Substitutions in a minibinder against a bacterial target

The target is the bacterial dinitrogenase iron-molybdenum cofactor protein.

Target sequence: MKVAFAIEAGDGLNAQVCPNFGRAPRFLIVDSKDNSTEVLENKAAQEAHGAGTGAAAMISKHGVQAIVAGRFGPKAFDALSAAEIAMYEAPADQTVKTVLVQIQAGTLKKL

Starting binder sequence: SLNLNEEDYSEEELDRIRTVESQLNLYKRVVLEAEDKKEKEKLSKAVAAYMEKEMKEGSKAIKKLVIEAATDLAELLPADSPEAKAFQKVLKLQ

The predicted pose of the binder on its target:
């Protein structure tokens, strides 16, 4: 399973979850099968409008089953839902590693 | 790691076992490497919850992996810490 995390700049699994999905500077994609990671720069974050839908399109192209952010705007929610990508909200002060374990344990709220 | 006779398992079962082994190896590392006390305790609770789930739902092979990882964590973490106690609780599910 591939899970993407909206993150601030940082050291992969130690990065903090970004509050806003579409405006996050980067995404971290974690493959739970081998714990490999990939970092994506979010070029849509700088758009005057449509950042959420642009970010959703980018994530969809990477075969992601789930995405984590502090919150999702309504257009991003609709786009991610249409792509059948599960959404998790997590407090922005949590790290990727903590949230990743919570998802795998089944203890994190799925939208 | 487990020393499995692969002929005894389907490809799906082997893939599941290897995935859980990979996850447990990562989770041990992230717990032991955490330096912030509150984060380490939160991580340990989440990892213990994952282990309890696998102790309830997992095959014999998966349960053996969980027991091994929980034993390692309980021994490597400070004695009487909330972190070590979380993994001792997992071991009581044997």
């Amino acid at each position: 399973m591939k899970v993407a995390f909206a993150i601030e700049a940082g050291d992969g699994l130690n990065a903090q979850v970004c509050p806003n999905f579409g405006r996050a500077p980067r995404f971290l994609i974690v493959d739970s099968k081998d714990n490999s990671t990939e970092v994506l720069e979010n070029k849509a974050a700088q758009e005057a409008h449509g950042a959420g839908t642009g970010a959703a399109a980018m994530i969809s192209k990477h075969g992601v089953q789930a995405i984590v952010a502090g919150r999702f705007g309504p257009k991003a929610f609709d786009a991610l839902s249409a792509a059948e990508i599960a959404m998790y909200e997590a407090p922005a002060d949590q790290t990727v590693k903590t949230v990743l374990v919570q998802i795998q344990a089944g203890t994190l709220k799925k939208l | 790691s487990l020393n499995l006779n692969e002929e005894d398992y389907s490809e799906e079962e082997l893939d599941r076992i290897r995935t859980v082994e990979s996850q447990l190896n990562l989770y041990k590392r992230v717990v032991l490497e955490a330096e912030d006390k509150k984060e380490k305790e939160k991580l340990s609770k989440a990892v213990a919850a994952y282990m309890e789930k696998e102790m309830k739902e997992g095959s014999k092979a998966i349960k053996k992996l969980v027991i091994e990882a929980a034993t390692d964590l309980a021994e490597l973490l400070p004695a009487d810490s909330p972190e070590a106690k979380a993994f001792q609780k997992v071991l009581k599910l044997q």

All structures and outcomes here come from computing and comparing predicted complexes, and none is measured.

1. Asp15Asn with Val47Glu versus the running best, at present the starting binder: far weaker predicted binding. Binder Asp15, in helix 1, forms a salt bridge with target Lys33, and binder Val47, in helix 2, rests against target Val101. The candidate cannot be placed reliably on the target. Removing a paired charge could hurt, as could adding a charge to a hydrophobic contact, but the two effects are not separated.

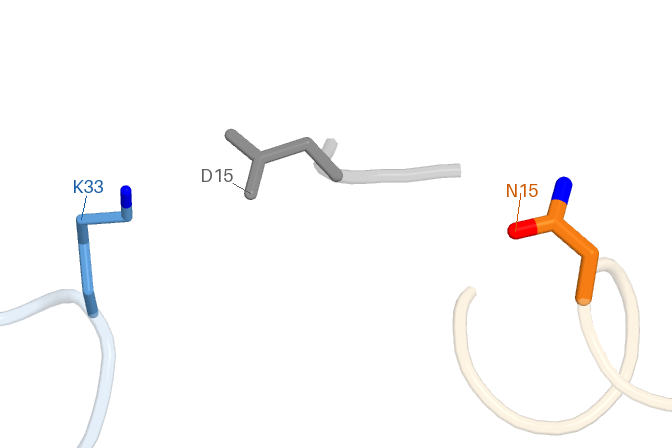
Asp15Asn is laid onto the earlier pose near target Lys33, with the old side chain gray, the new one orange and the target residue blue. These views use one predicted model apiece and draw its polar contacts as dashes; the description keeps to bonds found in a majority of the models.

2. Scoring of Thr19Arg with Leu26Ile places predicted binding far below the running best. In helix 1, binder Thr19 only grazes target Ser32 and Lys33, while binder Leu26 packs against target Leu13 and Asn35. No dependable complex emerges after the change. Arginine may be too bulky, or isoleucine, which branches closer to the backbone, may fit leucine's site poorly.

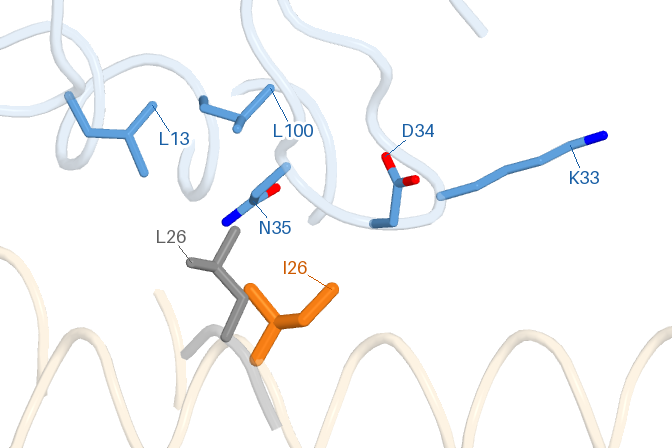
Leu26Ile is shown with target Leu13, Lys33, Asp34, Asn35 and Leu100.

3. Where Glu39Ala and Val47Ala are made, predicted affinity drops sharply. Binder Glu39, in helix 2, hydrogen-bonds to target Thr95 and forms a salt bridge with target Lys97. Alanine's side chain can do neither, and at binder position 47 it offers less surface to target Val101. Either loss might explain why the candidate's placement becomes uncertain.

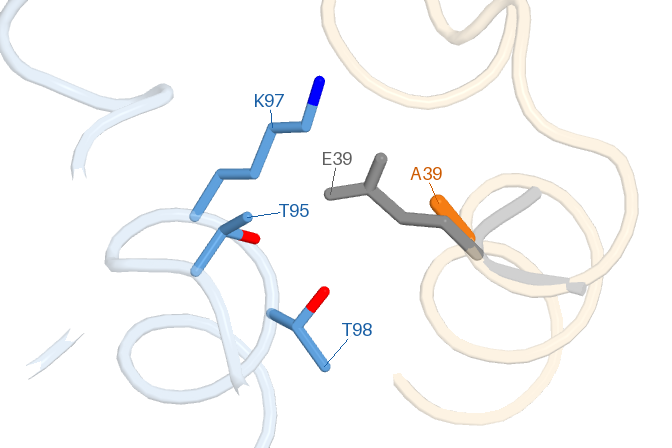
Glu39Ala is laid onto the earlier pose beside target Thr95, Lys97 and Thr98.

4. Asp15Glu with Lys42Phe versus the running best: much weaker in the prediction. The first substitution lengthens the acid paired with target Lys33. The second puts a rigid ring in helix 2, where a flexible lysine lies against target Thr98. Either could disturb the fit, but there is no trustworthy pose to show how.

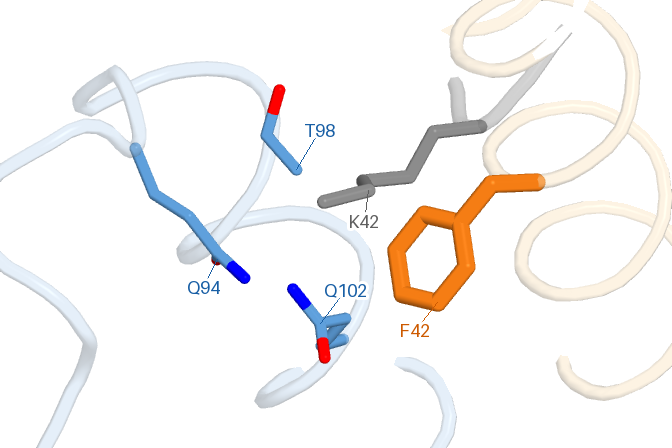
Lys42Phe is shown with target Gln94, Thr98 and Gln102.

5. Scoring of Ala46Ile with Val47Met puts modelled binding below the running best. Both original helix 2 residues contact target Val101, and both replacements are larger. Crowding is a reasonable inference, although the new complex is too uncertain to confirm it.

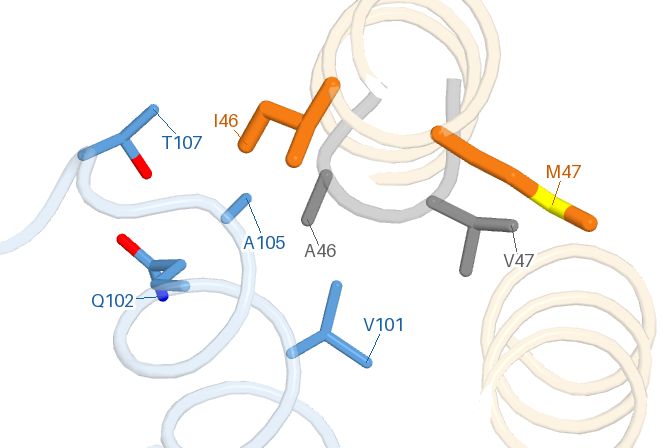
Ala46Ile and Val47Met appear with target Val101, Gln102, Ala105 and Thr107.

6. Where Ala34Glu is made, predicted affinity climbs steeply. Binder Ala34 sits in a loop and makes no lasting target contact, whereas glutamate reaches target Lys97 and forms a salt bridge. This pairing of opposite charges probably explains the gain, which comes even though binder Tyr27 stops packing against target Gln104. The candidate becomes the running best, and Glu34 is carried forward.

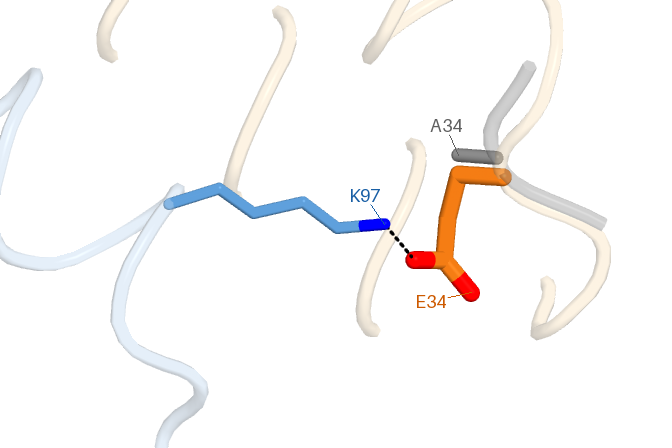
Ala34Glu is shown with target Lys97.

7. Gln23Leu versus the running best: far weaker computed binding. Binder Gln23, in helix 1, hydrogen-bonds to target Gln104 and to the backbone of target Ser32. Leucine merely brushes those residues and target Asn35. Its side chain cannot donate or accept a hydrogen bond, which suggests that this site needs a polar group.

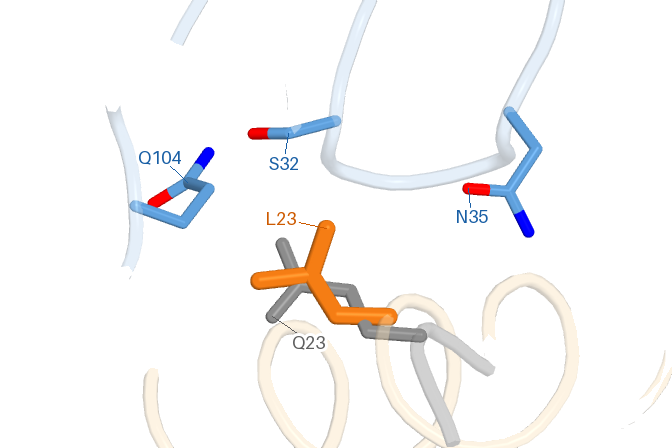
Gln23Leu appears with target Ser32, Asn35 and Gln104.

8. Scoring of Tyr50Trp places expected binding far below the running best. Binder Tyr50, in helix 2, lies against target Gln104 and Ala105, and so does tryptophan. The contacts therefore do not explain the loss, though the larger ring or the missing hydroxyl may matter.

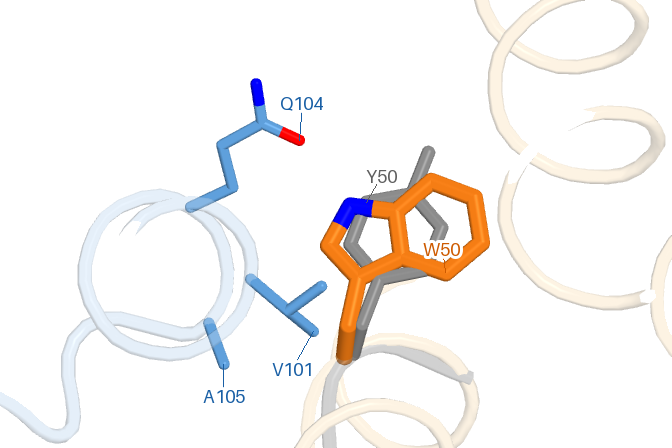
Tyr50Trp is shown with target Val101, Gln104 and Ala105.

9. Where Glu39Asp and Lys53Val are made, modelled affinity falls steeply. In the running best, binder Glu39 hydrogen-bonds to target Thr95 and Thr98. Farther along helix 2, binder Lys53 hydrogen-bonds to the backbone of target Gln104 and touches target Ala105. The candidate finds no convincing placement. Aspartate may be too short, and valine lacks lysine's reach and amino group, so either could be responsible.

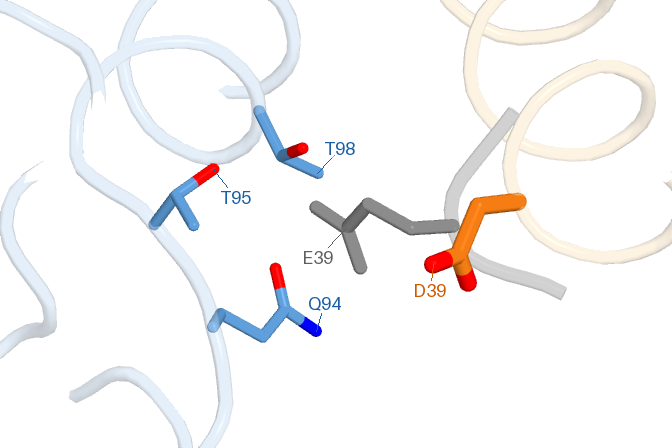
Glu39Asp appears with target Gln94, Thr95 and Thr98.

10. Leu43Ile versus the running best: weaker predicted binding. At this helix 2 position, both side chains pack against target Lys97 and Thr98, so the contacts offer no explanation. Isoleucine's branching may suit the helix or the local fit less well.

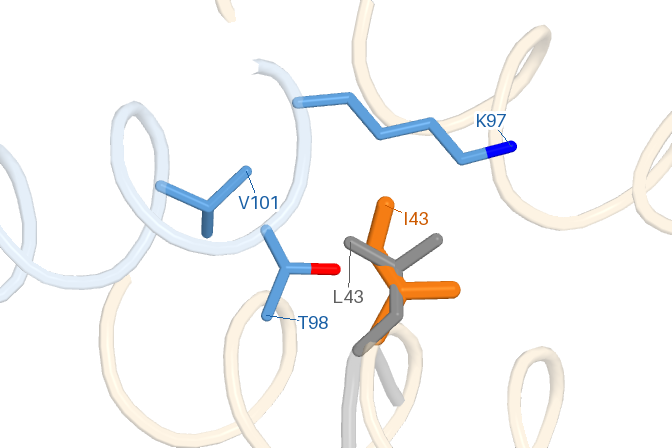
Leu43Ile is shown with target Lys97, Thr98 and Val101.

11. Scoring of Gln23Asn with Lys42Glu places predicted binding above the running best. The shorter amide at binder position 23 trades hydrogen bonds with target Ser32 and Gln104 for one with target Asn35. Binder Glu42 only skims target Thr98, against which lysine packs, while binder Glu39 gains packing with target Thr95. The new hydrogen bond may help, as may extra negative charge in the region of target Lys97, but neither substitution is tested alone. Both are carried forward in the new running best.

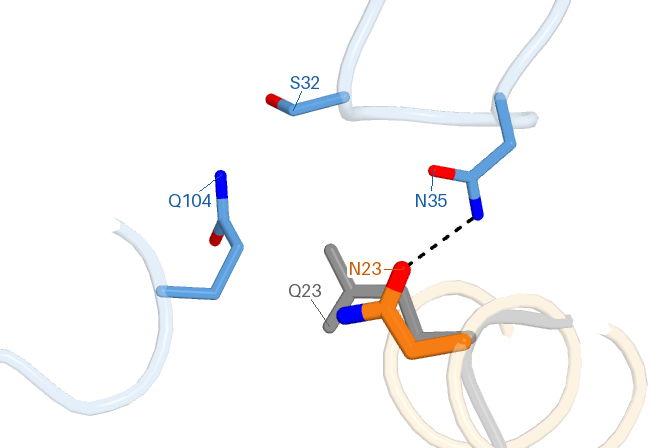
Gln23Asn appears with target Ser32, Asn35 and Gln104.

12. Where Glu75Lys and Lys89Gly are made, expected affinity is roughly preserved. These binder positions, in helices 3 and 4, have no persistent target contact before or after. That probably explains why a charge reversal and a flexible glycine are tolerated. The running best is unchanged.

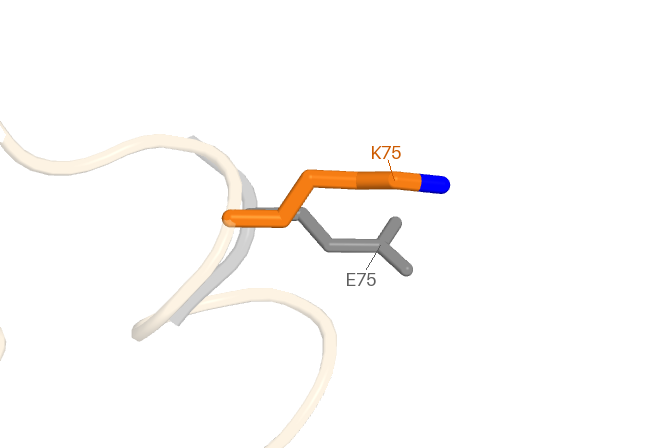
Glu75Lys is shown with no target residue close enough to draw.

13. Leu76Lys with Gln88Arg versus the running best: about equivalent in predicted binding. The substitutions add positive charge to binder helices 3 and 4, but neither the old nor the new side chains steadily engage the target. The pair is not kept.

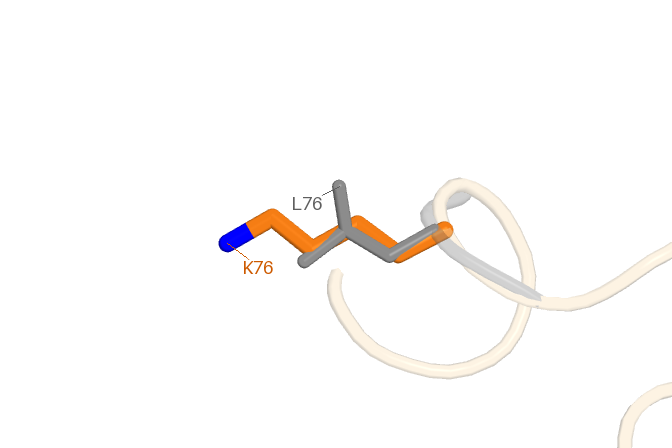
Leu76Lys appears without target residues, as none lies nearby.

14. Scoring of Lys56Arg leaves computed binding about level with the running best. This helix 2 position keeps its positive charge, and neither side chain finds a regular partner on the target. The binder retains Lys56.

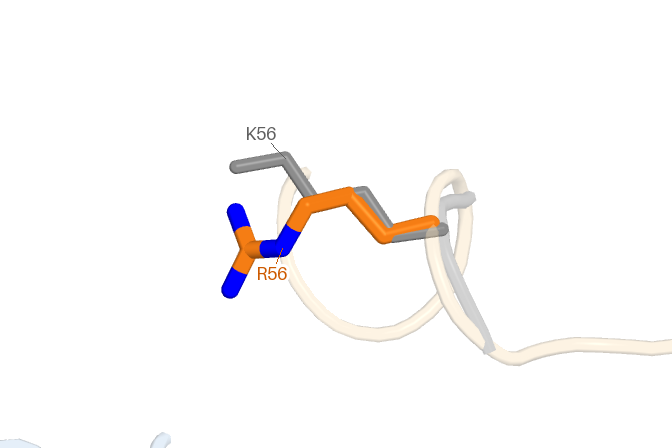
Lys56Arg is shown with the target out of drawing range.

15. Where Ala49Gly is made, predicted affinity declines. Binder Ala49, in helix 2, lightly touches target Ala105 and Thr107, and glycine keeps only the first of these contacts. Binder Glu39 also loses its packing against target Thr95. Glycine favors helices less than alanine does, so a loosened helix 2 could account for this distant effect.

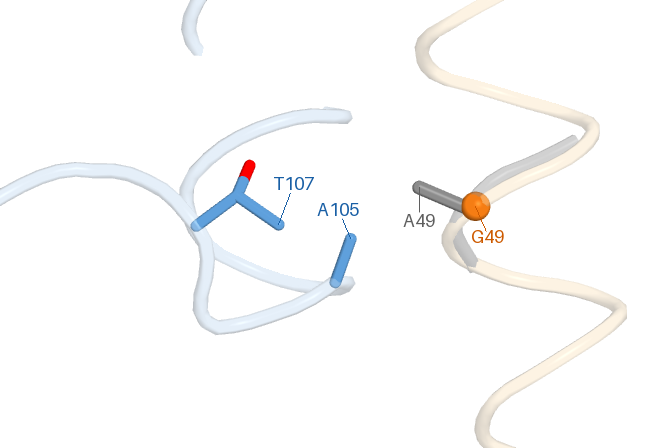
Ala49Gly appears with target Ala105 and Thr107.

16. Ala70Val with Glu75Gln versus the running best: roughly equivalent in modelled binding. Neither helix 3 position holds a stable target contact before or after. Binder Glu42 gains packing against target Thr98 without evident benefit, and the substitutions are not kept.

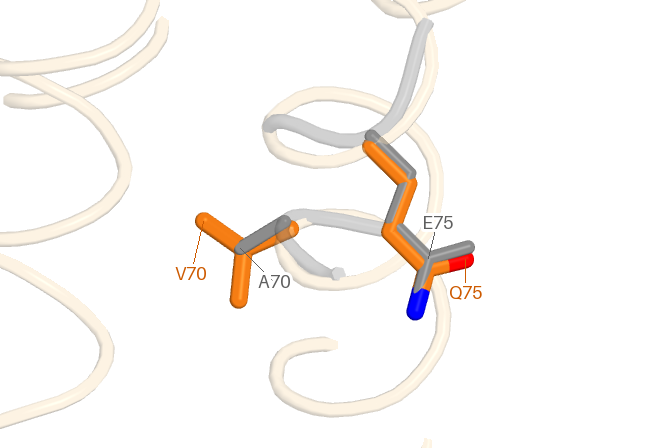
Ala70Val and Glu75Gln are shown with no target residue near enough to include.

The overall best is candidate 11, which carries Gln23Asn, Ala34Glu and Lys42Glu. Its interface is confidently modelled, and it is predicted to bind far better than the starting design.

Final binder sequence: SLNLNEEDYSEEELDRIRTVESNLNLYKRVVLEEEDKKEKEELSKAVAAYMEKEMKEGSKAIKKLVIEAATDLAELLPADSPEAKAFQKVLKLQ

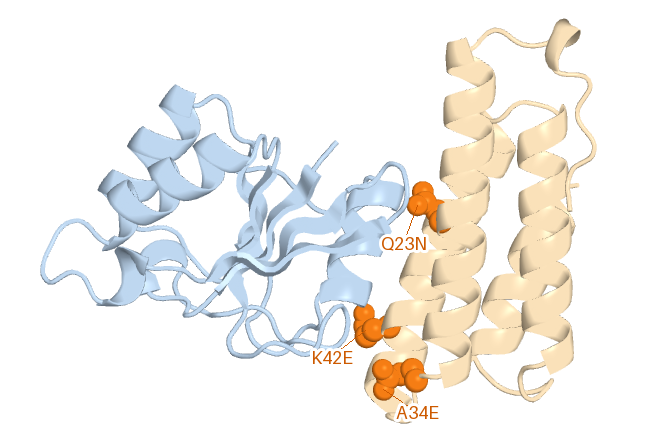
The final complex shows the target in pale blue and the binder in pale orange, with the Gln23Asn, Ala34Glu and Lys42Glu side chains as orange spheres.

The predictions favor a binder that meets this target through helices 1 and 2 and the loop between them. The clearest preference is for glutamate at binder position 34, paired with target Lys97. Binder position 23 favors a hydrogen-bonding amide over leucine, and the best combination tried is Asn23 with Glu42. Binder Glu39 hydrogen-bonds to target Thr95 and Thr98, and binder Ser22, never varied, to target Asp34 and Asn35.

For packing, the predictions favor the original shapes: binder Leu43 against target Lys97 and Thr98, and binder Tyr50 against target Gln104 and Ala105. Paired substitutions give less direct support for keeping binder Leu26, Glu39 and Lys53, along with the small hydrophobic binder residues Ala46 and Val47 against target Val101. Binder Tyr27 and Val30 add packing but are untested.

The changes to avoid in the binder, on these predictions, are leucine at 23, isoleucine at 43, glycine at 49, tryptophan at 50 and added bulk at 46 and 47 together. The substitutions tried in helices 3 and 4, away from the interface, make little predicted difference.